# Side-chain replacements in an antibody Fv against a Methanocella protein

The target is a putative gamma-glutamylcyclotransferase from Methanocella, possibly just one domain of the protein. Its site combines helical faces, a short stretch of strand and neighbouring loops.

Target sequence: MSGISSDVFNVFVYGTLMDRARLNSLIKRIPEMHPAKVSGYRQFYDESVGYQNAERDEGSSIRGVLLSGITAQELRTLDHYEGIGEGLYRRVKVRAFTLDKKSWAEAFMYVKN

Starting Fv: VH: DVQLQESGPGLVKPSQSLSLTCSVTGYSGTSEALWNWIRQFPGNKLEWMGYIDYEGSTLYNPSLKNRVSITRDTSKNQFFLKLNSVTAEDTARYYCTRTQNGKAYWGQGTLVTVSA VL: DIVMTQSQKFMSTSVGDRVSITCKASQNVDKRLAWYQQKPGQSPKLLIYSASTRYTGVPDRFTGSGSGTDFTLTINNMKSEDLADYFCQQLVGTNRTFGAGTKLELK

The predicted pose of the binder on its target:
């Protein structure tokens, strides 16, 4: 039993975390990035918080970026940035389709609520 | 309504540790929130010191060089600041705050003087 | 650290004036910026969060604007009760830094 897969994660991003400079300032590296799509959600600008957000909407999809090889420590850093501890965003599990590799991956995505 | 009240010694000697308590009322349970310490120096400069979240995860101001520790006692609705190895430059009014979804509630603050 | 610069340390104004207080971030902070008001002897009070959203009970003469690195707090029809220190704070970095403040004074 390896347990290796539990040490790295995929994160699908559609807002400010798509910015390479932002990623580098937070986790001190540029992770592997793939253009990707998540189905079953729609993206919108949320006036109540002043940020891009997502909500479940069957028949819709979000285009964004898949970050691969994210460590547990890096995930905690991204959680702090997304305000998980104050309930600003939450992590959900999604399936993302990579547009360059044309393959599916399980990933986390940040959504309001 | 959430209310926060700071308490602790007003005078601390150099090289000792500063310890403060934030008592929280009007707070119901384990709601997602950040519990921060912020200080204000003579001359009004504000400095965020760190927070503890509802799960106990902490984030600290890197410039405090690991002198800071924030802990909590959820059974008493309290959270705590410890600042080690203080100098006169740590003289400030210390505030505890609660933030949630960008909104913030502040205590009245407590003055701490570091003097021999 | 993300440095928040309030270039105006003091501003002289009169009742009825339109006042604009500026804040610049050394890095893109998107809209994760708050404005605080602090009157003498009081704790800071949240005015604006998310760069432009007024907190509950804040008069509509206070407006926040900007995104990224350049932000402005505007007070329309300045009133004597608006005499205070004003601080910006960014909520992006691992150190959630404040500007040095702008003190609003009567002429």
């Amino acid at each position: 039993m390896s347990g290796i897969s539990s040490d790295v994660f995929n994160v699908f991003v559609y807002g400010t975390l798509m910015d390479r400079a932002r990623l580098n300032s937070l986790i001190k590296r540029i992770p592997e990035m793939h253009p990707a799509k998540v189905s079953g959600y729609r993206q919108f600008y949320d006036e109540s918080v002043g940020y891009q957000n997502a909500e479940r909407d069957e028949g819709s999809s979000i285009r964004g970026v898949l970050l691969s090889g994210i460590t547990a420590q890096e995930l905690r850093t991204l959680d702090h940035y997304e305000g998980i501890g104050e309930g600003l965003y939450r992590r959900v599990k999604v399936r993302a389709f990579t547009l360059d590799k044309k393959s599916w991956a399980e990933a986390f995505m940040y959504v309001k609520n | 309504d959430v209310q926060l009240q700071e308490s602790g010694p007003g005078l601390v000697k150099p090289s000792q540790s500063l310890s403060l308590t934030c008592s929280v009322t009007g707070y119901s349970g384990t709601s997602e929130a950040l519990w921060n310490w912020i200080r204000q120096f003579p001359g009004n400069k504000l400095e965020w010191m760190g927070y503890i979240d509802y799960e106990g995860s902490t984030l600290y101001n890197p410039s405090l060089k690991n002198r800071v520790s924030i802990t909590r006692d959820t059974s008493k609705n309290q959270f705590f600041l410890k600042l080690n190895s203080v100098t006169a430059e740590d003289t400030a009014r210390y505030y505890c705050t609660r933030t949630q979804n960008g909104k913030a509630y502040w205590g009245q603050g407590t003055l701490v003087t570091v003097s021999a | 650290d993300i440095v928040m610069t309030q270039s105006q340390k003091f501003m002289s104004t009169s009742v009825g004036d339109r006042v604009s207080i500026t804040c610049k971030a050394s890095q893109n902070v998107d809209k994760r910026l708050a404005w605080y008001q602090q009157k003498p002897g009081q704790s800071p009070k949240l005015l604006i969060y998310s760069a432009s959203t007024r907190y509950t009970g804040v008069p509509d003469r206070f407006t926040g604007s900007g995104s990224g690195t350049d932000f402005t707090l505007t007070i329309n029809n300045m009133k004597s009760e608006d005499l205070a220190d004003y601080f910006c704070q960014q909520l992006v970095g691992t150190n959630r830094t404040f500007g040095a403040g702008t003190k609003l004074e009567l002429k």

All structures and binding effects here were computed, not measured. Numbering is sequential along each chain and follows no antibody scheme. Each step was compared with the parent, the best design up to that point.

## Step 1: heavy-chain A33G and L59Y

Heavy-chain A33G with L59Y ranked far better, and this design became the parent. In CDR-H1, G33 kept alanine's backbone hydrogen bond with target G85. In CDR-H2, L59 had only grazed target H80, whereas tyrosine lay against target R76, T77 and H80 and hydrogen-bonded to T77. A long ring with a polar tip plausibly suited this helix, although the pair shared the credit. Heavy-chain T99 also gained a hydrogen bond to target E86, while heavy-chain S57 lost its bond to target H80.

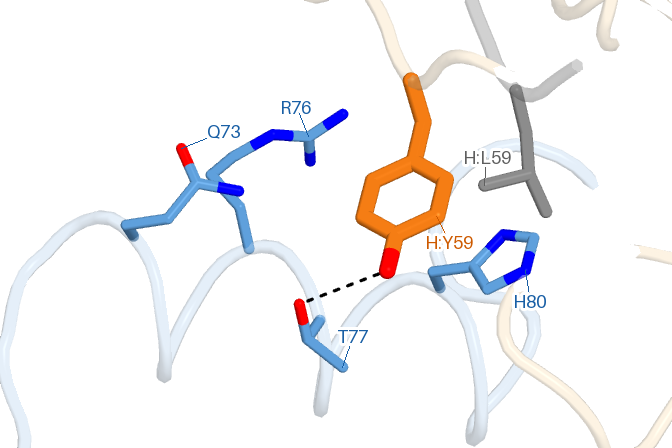
Heavy-chain L59Y beside target Q73, R76, T77 and H80, with the old side chain gray, the new one orange and target residues blue. These views use one predicted model apiece and draw its polar contacts as dashes; the description keeps to bonds found in a majority of the models.

## Step 2: heavy-chain Y51H and D53P

Heavy-chain Y51H and D53P were predicted to be very harmful. The model could not place this variant reliably. In the parent's CDR-H2, Y51 had packed against and hydrogen-bonded to target H80, while D53 only brushed target R76 and G85. Histidine may have been too short, or proline may have distorted the loop.

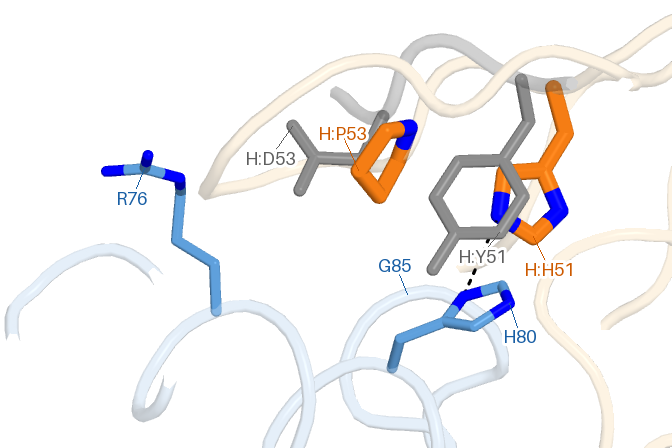
Heavy-chain Y51H and D53P with target R76, H80 and G85.

## Step 3: heavy-chain Y59H and light-chain R32F

Combining heavy-chain Y59H with light-chain R32F ranked far worse, and no dependable complex emerged. Histidine shortened the ring that had spanned the target helix. In CDR-L1, R32 had rested on target Y51 and Y81 and hydrogen-bonded to the Y81 backbone, which a phenylalanine side chain cannot do. Either loss could have mattered.

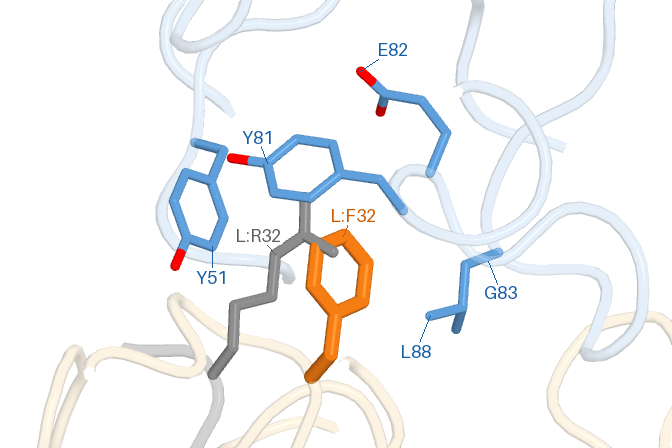
Light-chain R32F among target Y51, Y81, E82, G83 and L88.

## Step 4: light-chain K31W

Light-chain K31W was expected to hurt binding. The backbone of this CDR-L1 lysine had hydrogen-bonded to target Y51, and tryptophan packed against that residue instead. The bulky ring may have shifted the loop, trading a polar link for less useful packing.

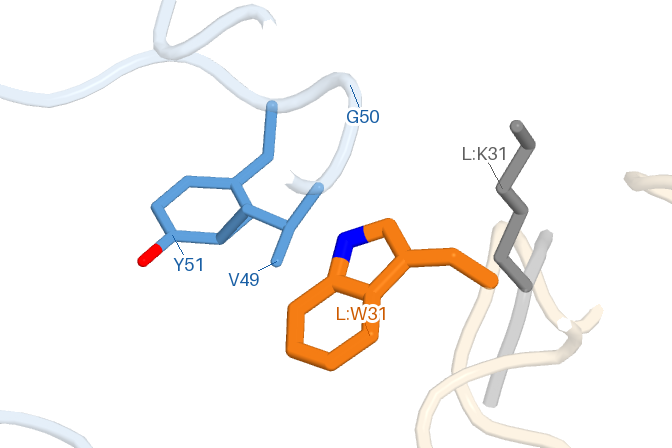
Light-chain K31W near target V49, G50 and Y51.

## Step 5: light-chain S50H

Light-chain S50H was predicted to be harmless, ranking about level with the parent, and was not kept. Neither serine nor histidine held a steady target contact from this CDR-L2 position, so the ring apparently had nothing to work with.

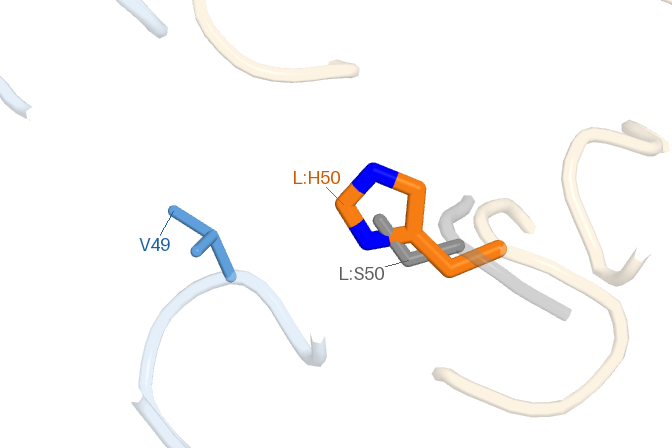
Light-chain S50H and target V49.

## Step 6: heavy-chain L34I and light-chain R96K

Heavy-chain L34I plus light-chain R96K ranked far worse. Isoleucine preserved leucine's packing on target G85 and E86. In CDR-L3, R96 had packed on target H80, hydrogen-bonded to its backbone and formed a salt bridge with target E86. Lysine still packed on and bonded to H80 but lost the bridge, perhaps because its single amine could not span both partners. Heavy-chain Y59 and T99 also lost their hydrogen bonds. Neither replacement was isolated.

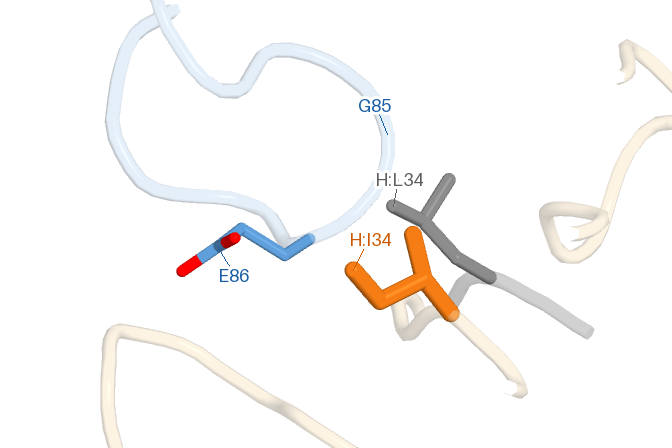
Heavy-chain L34I against target G85 and E86.

## Step 7: heavy-chain E32G and light-chain R96K

Heavy-chain E32G paired with light-chain R96K was expected to hurt severely. The pose was too uncertain to read. Glycine removed the CDR-H1 side chain that had touched target G87. Lysine's presence in both this pair and the last cast suspicion on it, without clearing its partners.

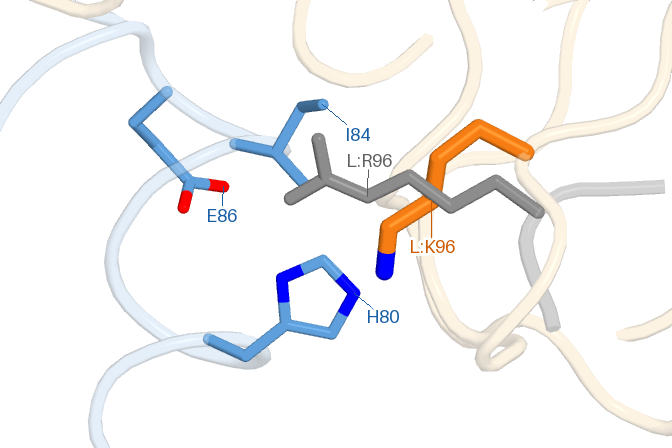
Light-chain R96K with target H80, I84 and E86.

## Step 8: light-chain R96D

On its own, light-chain R96D ranked far worse and gave no trustworthy pose. A short acid replaced the long cation that had linked target H80 and E86, so lost reach and repulsion from E86 were both likely causes. Together with the lysine variants, this suggested a need for arginine's broad guanidinium group as well as its charge.

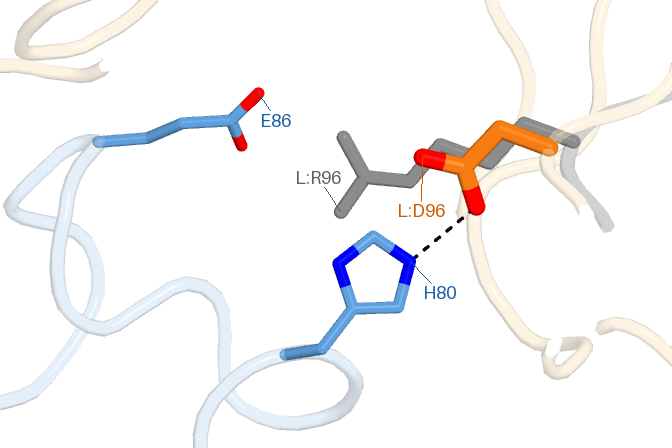
Light-chain R96D beside target H80 and E86.

## Step 9: heavy-chain G33L and light-chain T94I

The prediction for heavy-chain G33L with light-chain T94I was strongly harmful, and the binding geometry was unresolved. G33 had met target G85 backbone to backbone, an approach that leucine might crowd. In CDR-L3, T94 had packed on target L26 and bonded through its backbone to target H80. Isoleucine kept the branching but swapped the hydroxyl for more hydrocarbon.

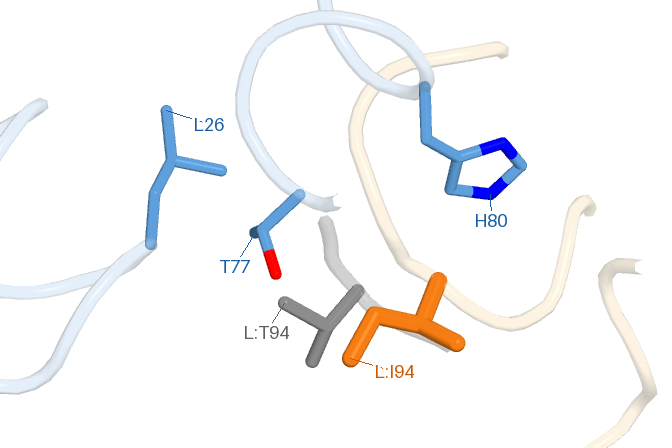
Light-chain T94I near target L26, T77 and H80.

## Step 10: heavy-chain Y59V and N101R

Heavy-chain Y59V and N101R together ranked far worse, with no convincing placement on the target. Valine lacked tyrosine's reach and its hydroxyl for target T77. In CDR-H3, N101 had shared a backbone hydrogen bond with target E86. Arginine offered a complementary charge, but any benefit or harm could not be separated from losing the tyrosine.

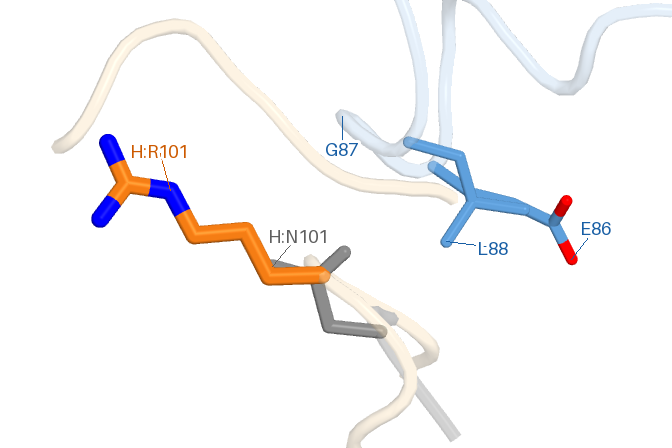
Heavy-chain N101R by target E86, G87 and L88.

## Step 11: light-chain D30S and T94A

Light-chain D30S with T94A was predicted to be highly harmful. In CDR-L1, serine kept aspartate's packing on target Y51 but lost its salt bridge with target R22. Alanine kept the backbone bond to target H80 but no longer reached target L26. Heavy-chain Y59 and T99 lost their hydrogen bonds too, suggesting that shrinking these side chains unsettled the wider interface.

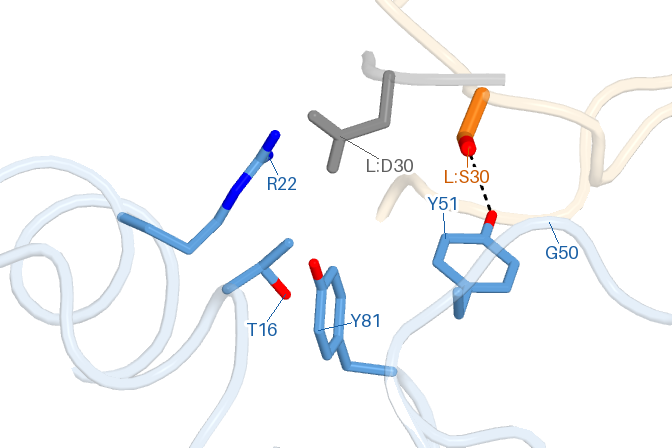
Light-chain D30S with target T16, R22, G50, Y51 and Y81.

## Step 12: heavy-chain S57G and T99Y

Heavy-chain S57G plus T99Y ranked far worse, and the model settled on no reliable arrangement. S57 had made only glancing contact with target R76, while T99 in CDR-H3 had hydrogen-bonded to target E86. Tyrosine might have been too large there, though glycine could also have loosened CDR-H2.

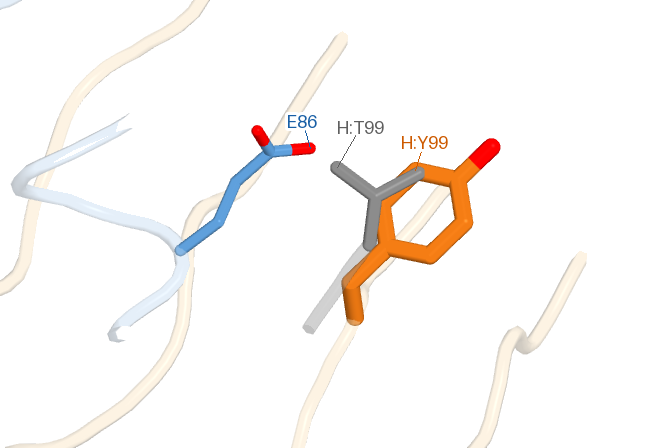
Heavy-chain T99Y, laid onto the parent's pose, with target E86.

## Step 13: heavy-chain N101V and light-chain D30F

Heavy-chain N101V with light-chain D30F was expected to help, and the pair was carried forward. Valine retained the backbone bond with target E86 and added packing on target E86 and L88. Phenylalanine gave up the salt bridge but lay against target T16, R22 and Y51, covering more than aspartate or serine had.

Nearby, light-chain K31 gained hydrogen bonds to the backbones of target E47 and V49. Heavy-chain Q100 now packed on target E86, while heavy-chain T99 lost its bond there. Added nonpolar contact plausibly outweighed the polar losses, but each replacement's share was unknown.

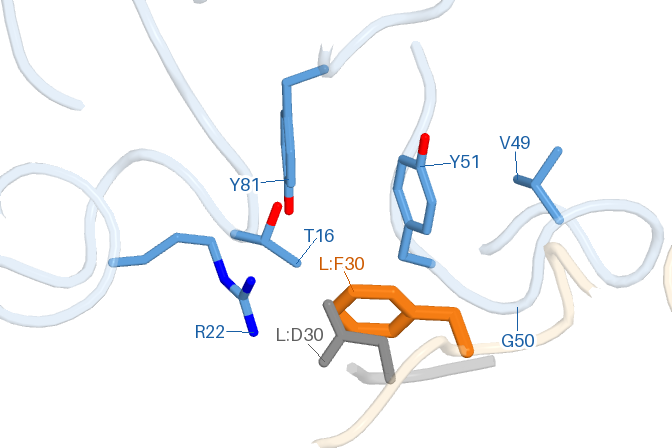
Light-chain D30F among target T16, R22, V49, G50, Y51 and Y81.

## Step 14: heavy-chain L34F

Heavy-chain L34F ranked far worse. Leucine had sat on target G85 and E86, whereas phenylalanine shifted to target I84 and G85. Despite some new packing elsewhere, heavy-chain G33 lost its backbone bond with target G85, heavy-chain Y59 its bond to target T77, and light-chain R32 its salt bridge with target E86. The larger ring probably disturbed a close fit around this target loop.

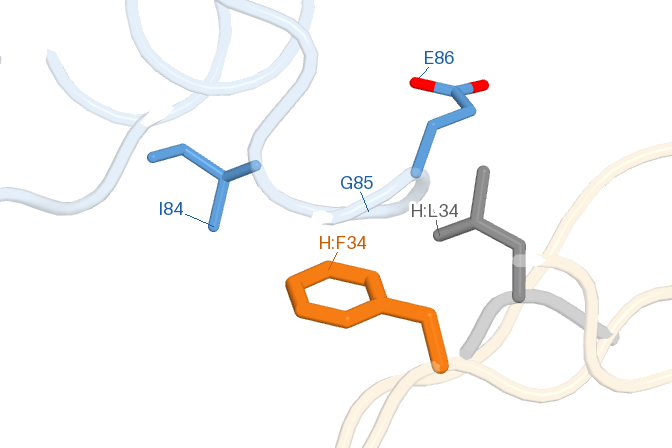
Heavy-chain L34F against target I84, G85 and E86.

## Step 15: heavy-chain Y54I and light-chain G93S

Heavy-chain Y54I and light-chain G93S were expected to hurt considerably. Y54 in CDR-H2 had covered target G85, and the backbone of G93 in CDR-L3 had hydrogen-bonded to target H80. Neither new residue kept a steady contact. A flat ring may have suited the exposed target glycine, and serine may have altered the CDR-L3 turn.

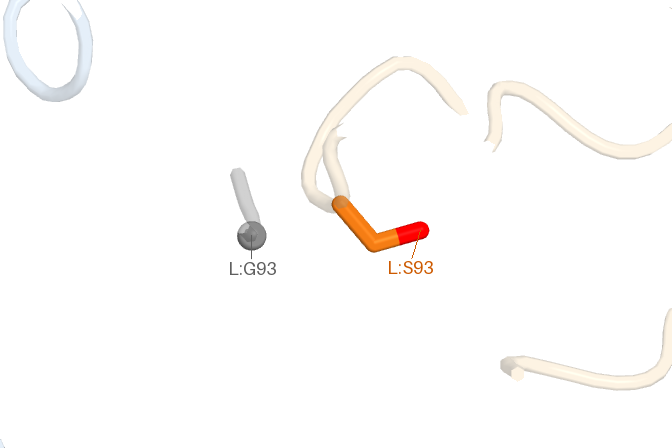
Light-chain G93S, with no target residue near enough to draw.

## Step 16: light-chain R32L

Light-chain R32L was predicted to be harmful. Leucine maintained packing on target Y51 and L88 and added target V49, but lost the hydrogen bond to the target Y81 backbone and the salt bridge with target E86. Packing alone apparently could not replace arginine's polar head, consistent with the phenylalanine pair in step 3.

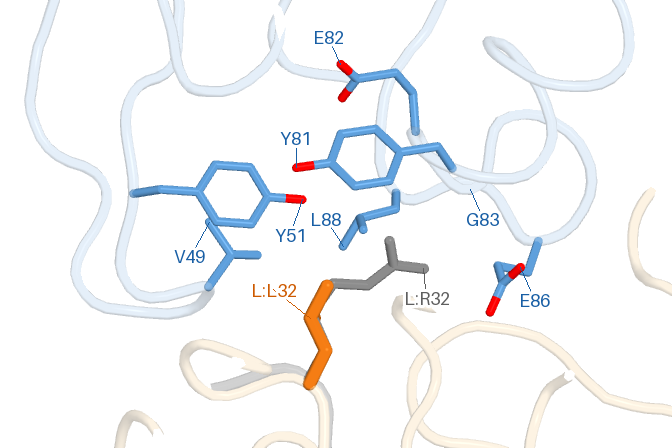
Light-chain R32L with target V49, Y51, Y81, E82, G83, E86 and L88.

## Step 17: light-chain S50H

On this parent, light-chain S50H ranked better and was kept. Serine had only skimmed target S48, while histidine packed on target S48 and V49. Light-chain K31 also gained packing on target S48, and light-chain R32 a hydrogen bond to target Y51. The same replacement had been neutral in step 5, so the step 13 pair probably brought this target loop within the ring's reach.

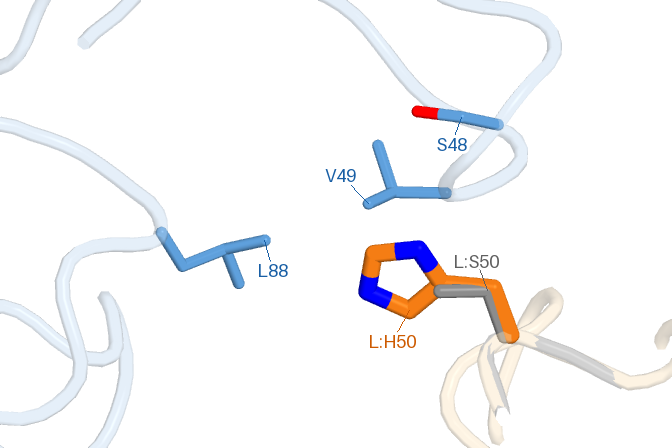
Light-chain S50H near target S48, V49 and L88.

## Step 18: heavy-chain Y59L

Heavy-chain Y59L, restoring the starting residue, ranked worse. Leucine touched only target H80, giving up the packing on target R76 and T77 and the T77 hydrogen bond. Heavy-chain S57 and T58 gained bonds to target H80, but heavy-chain W48 and light-chain K31 lost contacts. This single replacement supported a contribution from tyrosine itself, in keeping with the histidine and valine pairs.

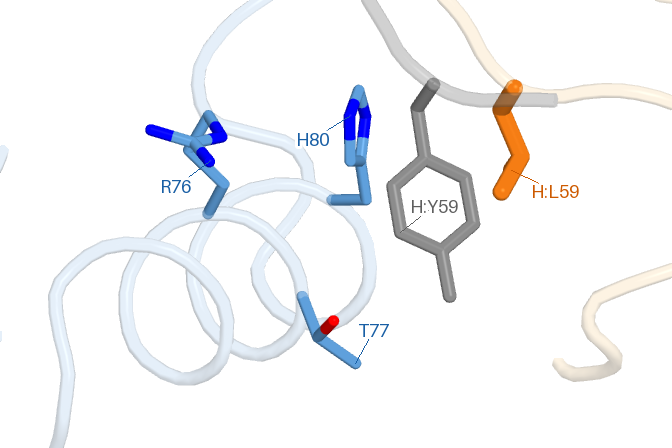
Heavy-chain Y59L beside target R76, T77 and H80.

## The final design and what the target wants

The best design came from step 17 and carried heavy-chain A33G, L59Y and N101V with light-chain D30F and S50H. It ranked far better than the start, with a confidently predicted interface.

Final Fv: VH: DVQLQESGPGLVKPSQSLSLTCSVTGYSGTSEGLWNWIRQFPGNKLEWMGYIDYEGSTYYNPSLKNRVSITRDTSKNQFFLKLNSVTAEDTARYYCTRTQVGKAYWGQGTLVTVSA VL: DIVMTQSQKFMSTSVGDRVSITCKASQNVFKRLAWYQQKPGQSPKLLIYHASTRYTGVPDRFTGSGSGTDFTLTINNMKSEDLADYFCQQLVGTNRTFGAGTKLELK

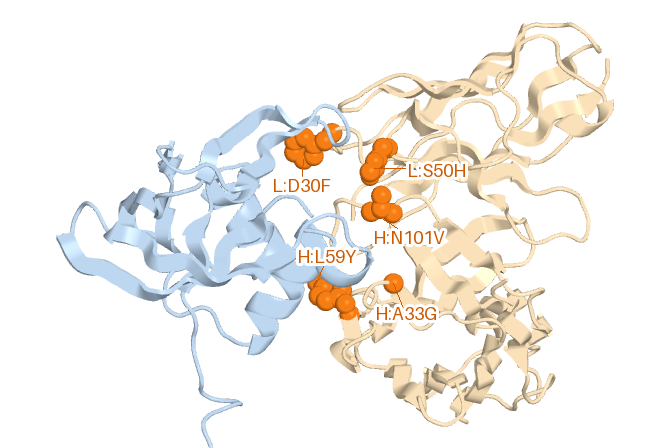
The final complex, target pale blue and binder pale orange, with side chains that differ from the start as orange spheres.

The predictions favored aromatic cover on the target helix around H80, from heavy-chain Y51, Y59 and framework W48, with both tyrosines also hydrogen-bonding. They favored arginine at light-chain 32 and 96, each linking target E86 to a backbone group on that helix.

Around target G85 to L88, the preferred design fitted closely, with glycine at heavy-chain 33, leucine at 34, tyrosine at 54 and valine at 101. Toward target T16, R22 and E47 to Y51, it used light-chain F30 for packing, K31 for polar links and H50, whose benefit depended on the parent. Preferences drawn only from paired replacements remained tentative.

The predictions argued against an acid at light-chain 96, a purely nonpolar residue at light-chain 32, bulky rings at heavy-chain 34 or light-chain 31, and shortening heavy-chain Y59. They favored adding packing while preserving the polar network around target H80, G85 and E86.